Substitutions in an antibody Fv against a DUF721 domain-containing protein

The target is a DUF721 domain-containing protein from Bacteroidales.

Target sequence: MSRVARKTAVSLSEAIQEYLKVAKLSAGLNTQRIFAAWDAASGAGRYTVRRFFRDGRLYITVDSSVVRSQLSFQRDVLIEKINALLAQDELFTRDDARVGIVKELILK

Starting Fv, numbered sequentially along each chain: VH: QVQLVQSGAEVKKPGASVKVSCKASGYTFTKYIINWMRQAPGQGLEWMGWISPEDGHTTYADKFQGRVTFTLDTSISTAYMELSRLRSDDTAVYYCARLLDYNSFALDYWGQGTLVTVSS VL: DVVMTQSPLSLPVTLGQPASISCRSSQSLLDSNGKNILHWYLQKPGQSPQLLIYLASNRFSGVPDRFSGSGSGTDFTLKISRVEAEDVGVYYCMQAFQLQSTFGQGTKLEIK

Predicted structure:
Amino acid sequence: MSRVARKTAVSLSEAIQEYLKVAKLSAGLNTQRIFAAWDAASGAGRYTVRRFFRDGRLYITVDSSVVRSQLSFQRDVLIEKINALLAQDELFTRDDARVGIVKELILK
Amino acid sequence: QVQLVQSGAEVKKPGASVKVSCKASGYTFTKYIINWMRQAPGQGLEWMGWISPEDGHTTYADKFQGRVTFTLDTSISTAYMELSRLRSDDTAVYYCARLLDYNSFALDYWGQGTLVTVSS
Amino acid sequence: DVVMTQSPLSLPVTLGQPASISCRSSQSLLDSNGKNILHWYLQKPGQSPQLLIYLASNRFSGVPDRFSGSGSGTDFTLKISRVEAEDVGVYYCMQAFQLQSTFGQGTKLEIK
Repeated sequence: MSRVARKTAVSLSEAIQEYLKVAKLSAGLNTQRIFAAWDAASGAGRYTVRRFFRDGRLYITVDSSVVRSQLSFQRDVLIEKINALLAQDELFTRDDARVGIVKELILK
Repeated sequence: QVQLVQSGAEVKKPGASVKVSCKASGYTFTKYIINWMRQAPGQGLEWMGWISPEDGHTTYADKFQGRVTFTLDTSISTAYMELSRLRSDDTAVYYCARLLDYNSFALDYWGQGTLVTVSS
Repeated sequence: DVVMTQSPLSLPVTLGQPASISCRSSQSLLDSNGKNILHWYLQKPGQSPQLLIYLASNRFSGVPDRFSGSGSGTDFTLKISRVEAEDVGVYYCMQAFQLQSTFGQGTKLEIK
């Protein structure tokens, strides 16, 4: 379902600002779905202290060097699993090219 | 010479808890992760999880999440596995084993095993 | 979880003959550096398991050279070039590629 734009009788400038707010909220919701897909695919949510996504790159910070080492084996597979979960996620907006598909996984 | 020596056999009733010890010698205990496995009579090996002495983190196999707890006493180079709310199908030999390294996560040295029998 | 499937589950072998054990994973175990995070163990009768092969093909210290491992991705093989009496036991493959490590069901090798 696309974002619901607010319907008010306002100026063109106000309508543009409301559209930008809705687009920003939709991008934030997509980012939350990416983070949920990380937790589901990796099983490492309890070790993950920071999640950040930008320009096809998913940045994950873990608080265990052992867990990070083992996750690094799975880097390519985890990218595939995350994208597969997103492809089936009804809450993920597919036509939002700016959120995009995860292209890289950066483990810190 | 690396050695892992486990506590002796236990007989428990359903609903009880068991705590198995694994005392390490012949290496620097805090540098190696300890894994726990079990093997039901006549069955294969089942991985239960690991504990890292370096950072205290644990990983539990999903099947045991919420029933198993791993702990350490580094002052006596000993790892512990505690399994609660025991059922008859928890009857098994329980093993500790050492992780070889972080590049492989292979299990190079194993304890002798501890038989835990759960019967009513 | 990654499912590890061994075949055969029972392997009777004549002394001095070769033996081959297959292990398949439900997902690739190959990391981006070309390592297969797959290990083989032998449990001799009445004993604890012992490491034979790690990372698909590396023999652990003290393991005779008649044991070899091969394969990549999802299909792995353990071979014994000439079976000896001391090789009797149950062979397990294990993946440690994921945080949730798993074993195969085991292959019981017996002398017939």

All structures and changes in binding described here come from computation, not from experiment.

1. With light-chain Q27Y, predicted affinity for the target improves. Gln27, in CDR-L1, hydrogen-bonds to target Lys81, whereas the tyrosine has no steady partner. Elsewhere, heavy-chain Phe105 gains contact with target Ser69, and light-chain Leu99 with target Tyr47. The benefit may therefore be indirect, since the contacts at position 27 do not explain it. This variant becomes the current lead.

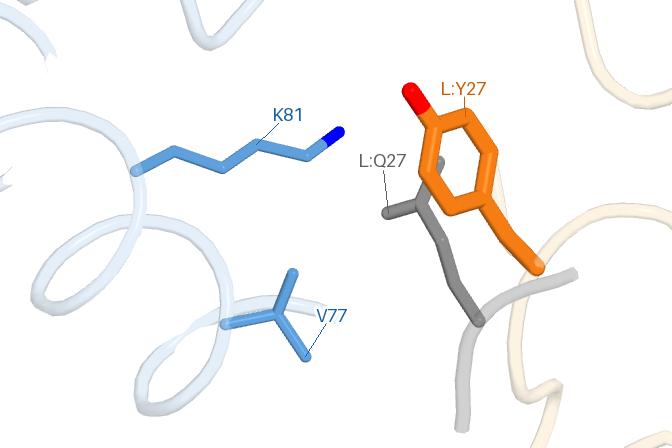
Light-chain Q27Y with target Val77 and Lys81, showing the old side chain in gray, the new one in orange and the target's residues in blue. In every panel, a dashed line is a polar contact in that particular model; the text follows the consensus of the predictions, so the two can differ.

2. Modelling light-chain F97K suggests much poorer binding than the current lead. Phe97, in CDR-L3, lies against target Phe73, Gln74 and Val77, and its backbone hydrogen-bonds to Gln74. With lysine, the complex cannot be modelled with confidence. A flexible, charged side chain is probably a poor match for this largely nonpolar patch, and Phe97 stays.

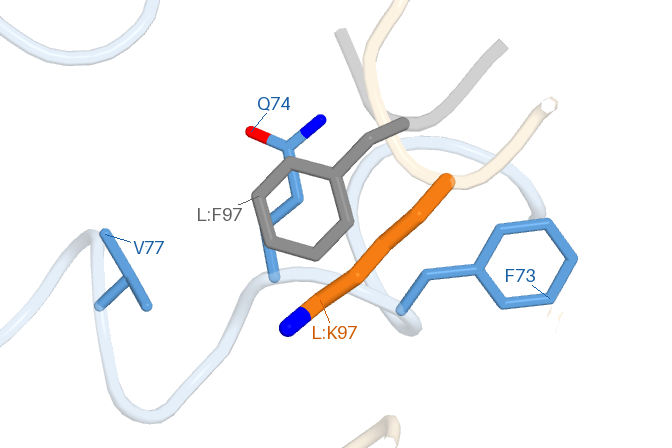
Light-chain F97K with target Phe73, Gln74 and Val77.

3. The light-chain F97L variant is predicted to be strongly detrimental. Leucine keeps the backbone hydrogen bond and still meets target Phe73 and Gln74, but it no longer reaches target Val77. Heavy-chain Phe105 also loses target Ser69. Hydrophobicity alone seems insufficient without the ring's size and shape, so the substitution is dropped.

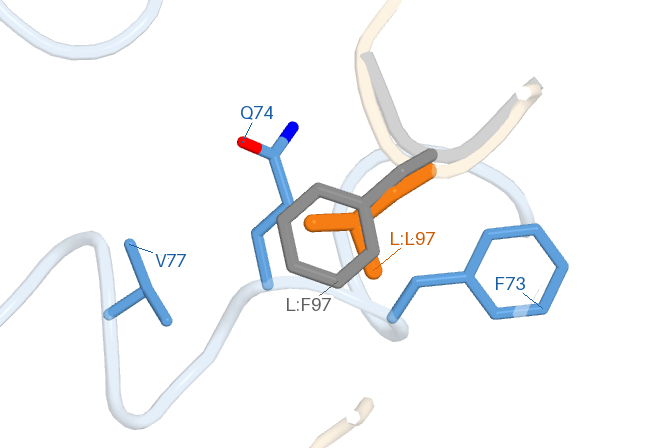
Light-chain F97L with target Phe73, Gln74 and Val77.

4. After heavy-chain S52D, Y102F and N103F together, predicted affinity falls sharply. In the current lead, Ser52 in CDR-H2 only grazes target Val66. In CDR-H3, Tyr102 rests on target Val66 and Ser69, and Asn103 brushes target Phe73. The variant has no reliable binding geometry, so the effects of the added charge, the lost tyrosine hydroxyl and the extra ring cannot be separated. None is kept.

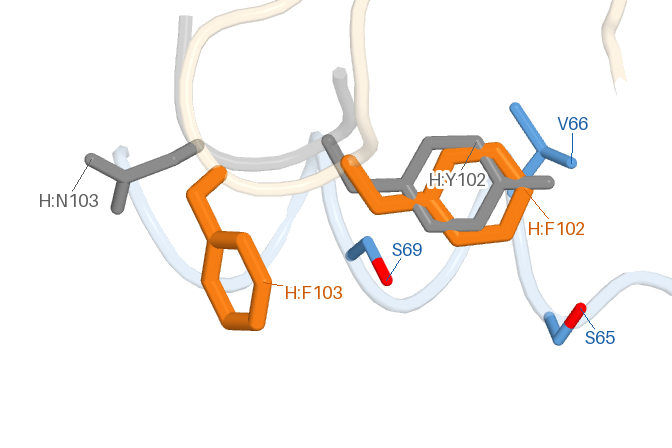
Heavy-chain Y102F and N103F with target Ser65, Val66 and Ser69.

5. Modelling heavy-chain H57F suggests better binding to the target. His57, in CDR-H2, contacts target Tyr47, Ser64 and Val67 and hydrogen-bonds to target Asp63. Phenylalanine gives up that bond but packs against all of these residues, while heavy-chain Tyr102 loses target Ser69. A nonpolar ring plausibly suits the target's tyrosine and valine well enough to outweigh the lost hydrogen bond. H57F joins light-chain Q27Y in the current lead.

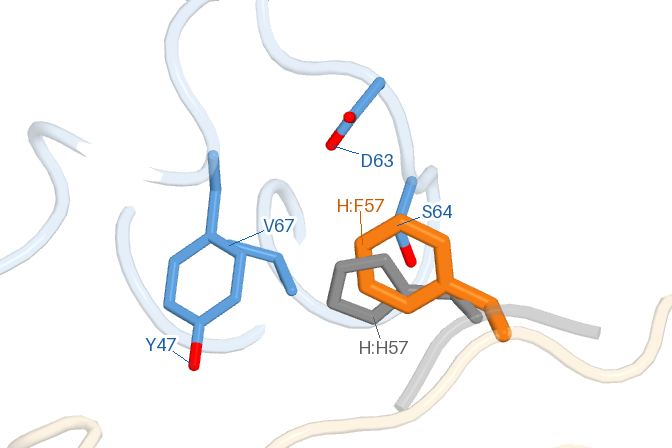
Heavy-chain H57F with target Tyr47, Asp63, Ser64 and Val67.

6. For the light-chain F97N variant, the computed verdict is a large loss of binding. Asparagine only skims target Gln70, Phe73 and Gln74, giving up the ring's packing and the backbone hydrogen bond. It is probably too small and polar for this patch. A new contact between light-chain Tyr27 and target Lys81 does not compensate, and the current lead stands.

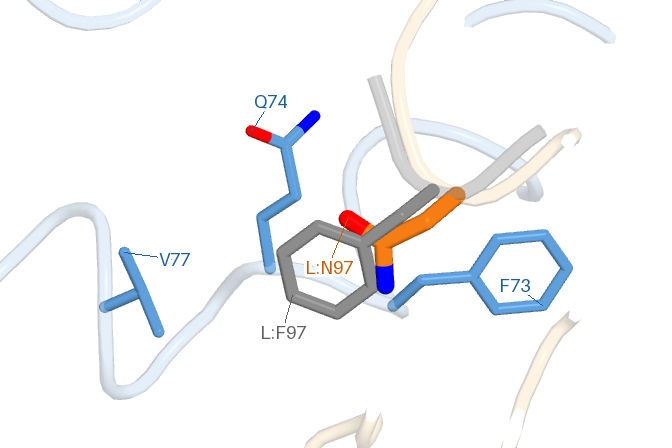
Light-chain F97N with target Phe73, Gln74 and Val77.

7. With heavy-chain F57H, L100S and Y102D, expected affinity is greatly reduced. These substitutions restore the original histidine, alter a CDR-H3 leucine with no steady target contact, and remove a ring from beside target Val66. No dependable complex emerges. The reversal likely contributes, given variant 5, but the share of each change is unknown. All are discarded.

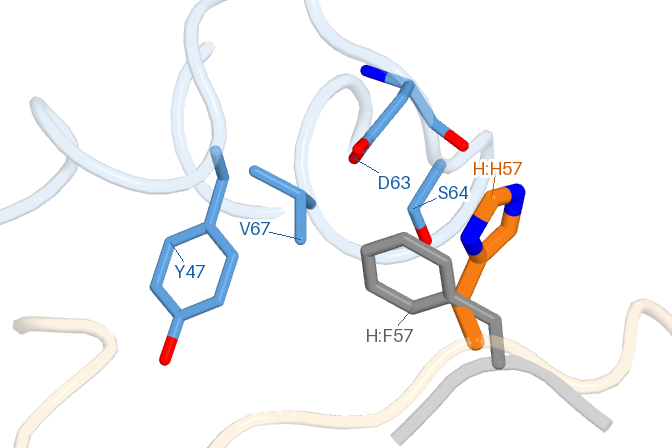
Heavy-chain F57H with target Tyr47, Asp63, Ser64 and Val67.

8. Calculations on heavy-chain F57L point to far weaker binding. Leucine retains only target Ser64, losing Tyr47, Asp63 and Val67. Heavy-chain Thr59 trades packing for a hydrogen bond to target Tyr47, which the heavy-chain Thr58 backbone now bonds to as well, and heavy-chain Gln65 loses target Arg46. The added bonds apparently cannot replace a broad, flat ring, so Phe57 remains.

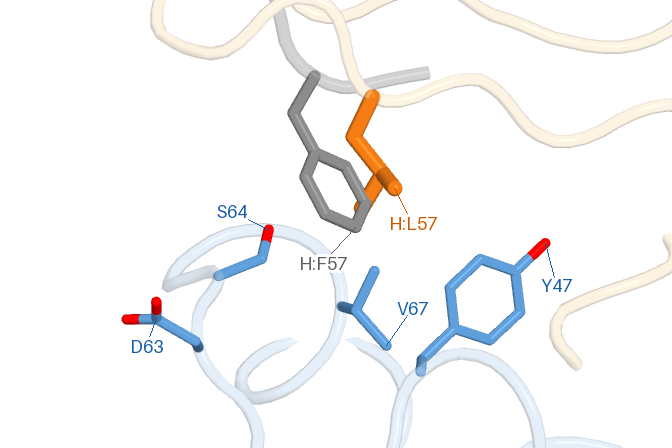
Heavy-chain F57L with target Tyr47, Asp63, Ser64 and Val67.

9. The variant combining heavy-chain I33V with light-chain D31F and I37Y is predicted to be highly detrimental. Ile33, in CDR-H1, sits against target Val66, while Asp31 and Ile37, in CDR-L1, both meet target Phe73. The altered Fv cannot be placed confidently on the target. The new rings might crowd Phe73, or the shorter valine might loosen the fit at Val66, but neither is tested alone. The current lead is retained.

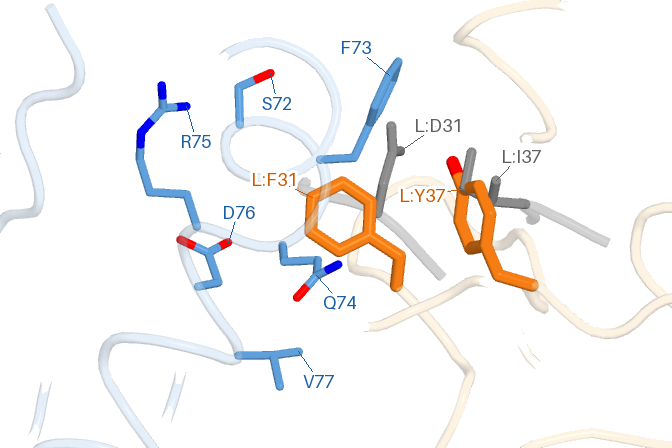
Light-chain D31F and I37Y with the target segment from Ser72 to Val77.

10. After heavy-chain T58A, predicted affinity is essentially unchanged. Threonine and alanine alike make only marginal contact with target Tyr47, so this CDR-H2 side chain seems to contribute little. A salt bridge appears between heavy-chain Asp62 and target Arg46 without any clear benefit. The substitution is not carried forward.

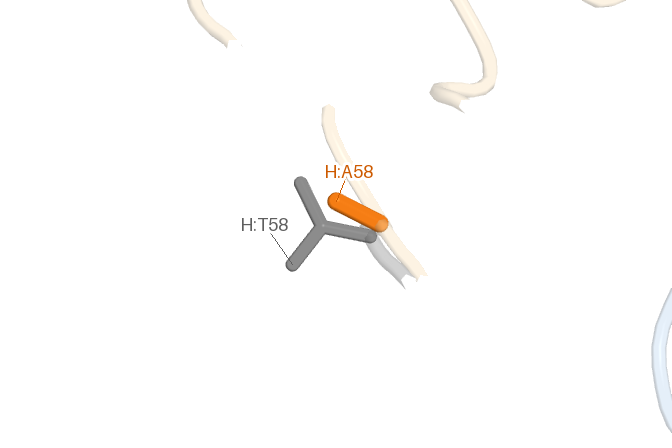
Heavy-chain T58A, with no target residue near enough to be drawn.

11. Modelling heavy-chain Y102D and N103D with light-chain A96N suggests about the same binding. Asp102 exchanges the tyrosine's contact with target Val66 for packing and a hydrogen bond at target Ser69, which heavy-chain Phe105 stops touching. Heavy-chain position 103 still only brushes target Phe73. Light-chain Asn96 keeps the bond to target Gln70, understandably, since the backbone makes it. The changes may each be neutral or may cancel out, and none is adopted.

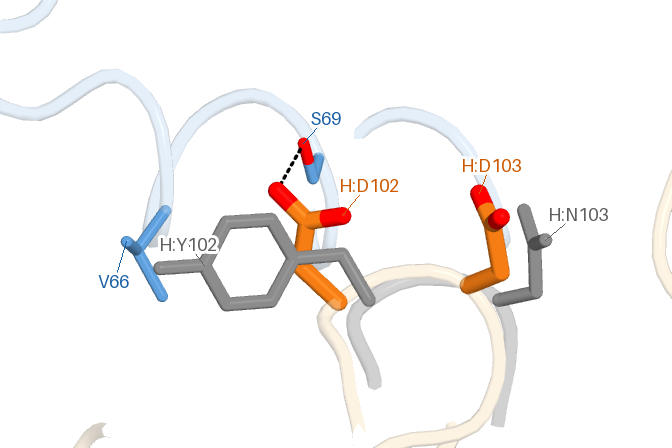
Heavy-chain Y102D and N103D with target Val66 and Ser69.

12. The light-chain F97T variant is computed to be severely detrimental. Threonine packs only against target Gln74, losing target Phe73, Val77 and the backbone hydrogen bond. Light-chain Tyr27 picks up target Lys81, while heavy-chain Phe105 parts from target Ser69. Like the other replacements here, this short, branched side chain seems unable to stand in for an aromatic ring. Phe97 is kept.

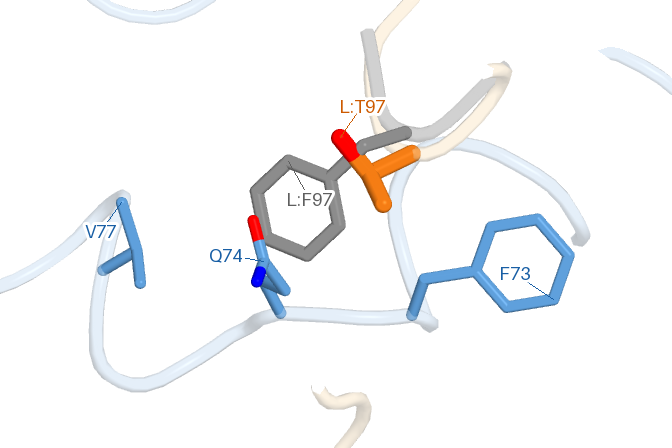
Light-chain F97T with target Phe73, Gln74 and Val77.

13. With light-chain L99D, predicted affinity drops steeply. Leu99, in CDR-L3, nestles among target Ala44, Tyr47, Val67, Gln70 and Leu71, whereas the aspartate variant yields no trustworthy bound structure. Burying a carboxylate in this mostly nonpolar pocket would probably strip away its water with little in return. The current lead is unchanged.

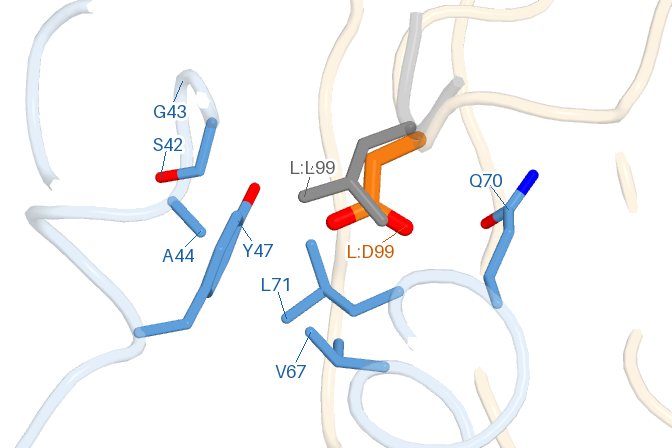
Light-chain L99D, laid onto the earlier design's pose, with target residues including Ala44, Tyr47, Val67, Gln70 and Leu71.

14. Calculations on heavy-chain Y102D with light-chain L30V and Q98Y suggest better binding. Asp102 again leaves target Val66 to hydrogen-bond with target Ser69, and light-chain position 30 has no steady target contact before or after. Tyr98, like the glutamine, lies against target Gln74 and bonds through its backbone to target Gln70. Light-chain Lys35 gains target Phe73, while heavy-chain Phe105 loses target Ser69 and light-chain Leu99 loses target Val67. The tyrosine may offer a broader packing surface, but no variant isolates the source of the gain. All three substitutions enter the current lead.

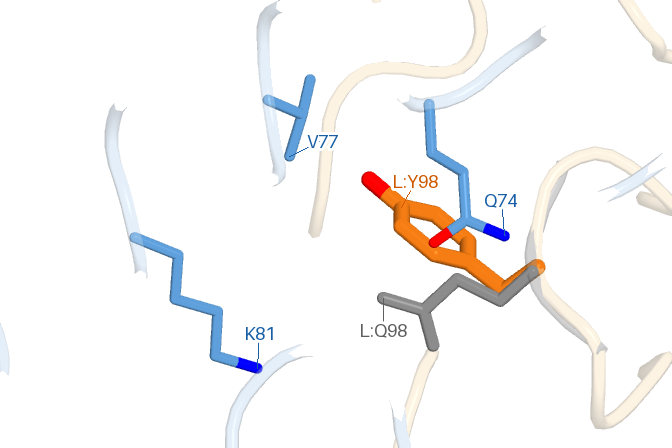
Light-chain Q98Y with target Gln74, Val77 and Lys81.

15. For heavy-chain T58S with light-chain I37Y and L99Y, the predicted verdict is much weaker binding. Ser58 still grazes target Tyr47, and Tyr37 still meets target Phe73. Tyr99, however, loses target Ala44, Gln70 and Leu71, lying against target Gly43 and Tyr47 and hydrogen-bonding to the latter, as the heavy-chain Tyr60 backbone now does. Heavy-chain Asp102 is left with just a backbone bond to target Ser69, and light-chain Lys35 loses target Phe73. Tyrosine may be too bulky for the leucine's pocket, although the other substitutions could contribute. The variant is set aside.

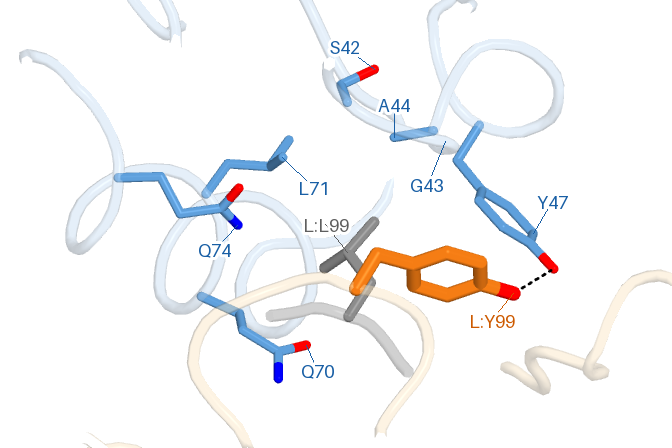
Light-chain L99Y with target residues including Gly43, Ala44, Tyr47, Gln70 and Leu71.

The best design overall is variant 14, which is predicted to bind far better than the starting Fv. It carries heavy-chain H57F and Y102D and light-chain Q27Y, L30V and Q98Y.

Final sequence: VH: QVQLVQSGAEVKKPGASVKVSCKASGYTFTKYIINWMRQAPGQGLEWMGWISPEDGFTTYADKFQGRVTFTLDTSISTAYMELSRLRSDDTAVYYCARLLDDNSFALDYWGQGTLVTVSS VL: DVVMTQSPLSLPVTLGQPASISCRSSYSLVDSNGKNILHWYLQKPGQSPQLLIYLASNRFSGVPDRFSGSGSGTDFTLKISRVEAEDVGVYYCMQAFYLQSTFGQGTKLEIK

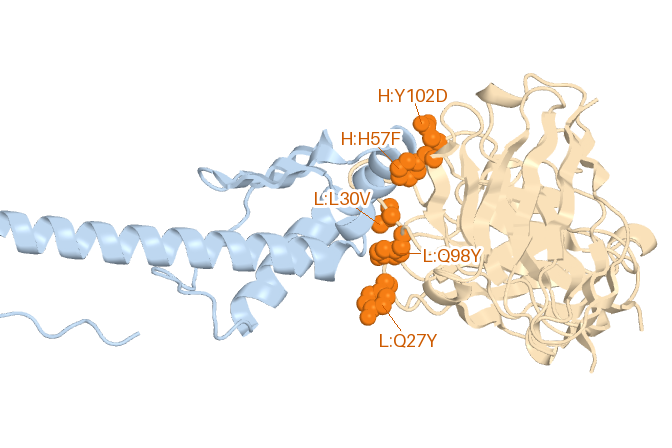
The whole final complex, with the target in pale blue, the binder in pale orange and the side chains that differ from the start as orange spheres.

Against this target, the predictions favor closely fitted nonpolar side chains at three positions. Light-chain 97 favors phenylalanine over target Phe73, Gln74 and Val77. Heavy-chain 57 favors phenylalanine against target Tyr47, Asp63, Ser64 and Val67. Light-chain 99 favors leucine among target Ala44, Tyr47, Gln70 and Leu71.

Around these, heavy-chain Ile33, Trp50 and Phe105 cover target Val66, CDR-L1 borders target Phe73, and the backbone of light-chain 96 to 98 hydrogen-bonds to target Gln70 and Gln74, though these roles are not tested separately. The predictions also favor tyrosine at light-chain 27 and, as a set, heavy-chain Asp102 with light-chain Val30 and Tyr98. They argue against removing the ring at light-chain 97 or heavy-chain 57, placing a negative charge at light-chain 99 and, less certainly, adding bulk at light-chain 37 or 99. At heavy-chain 57 especially, they favor well-fitted packing over extra hydrogen bonds.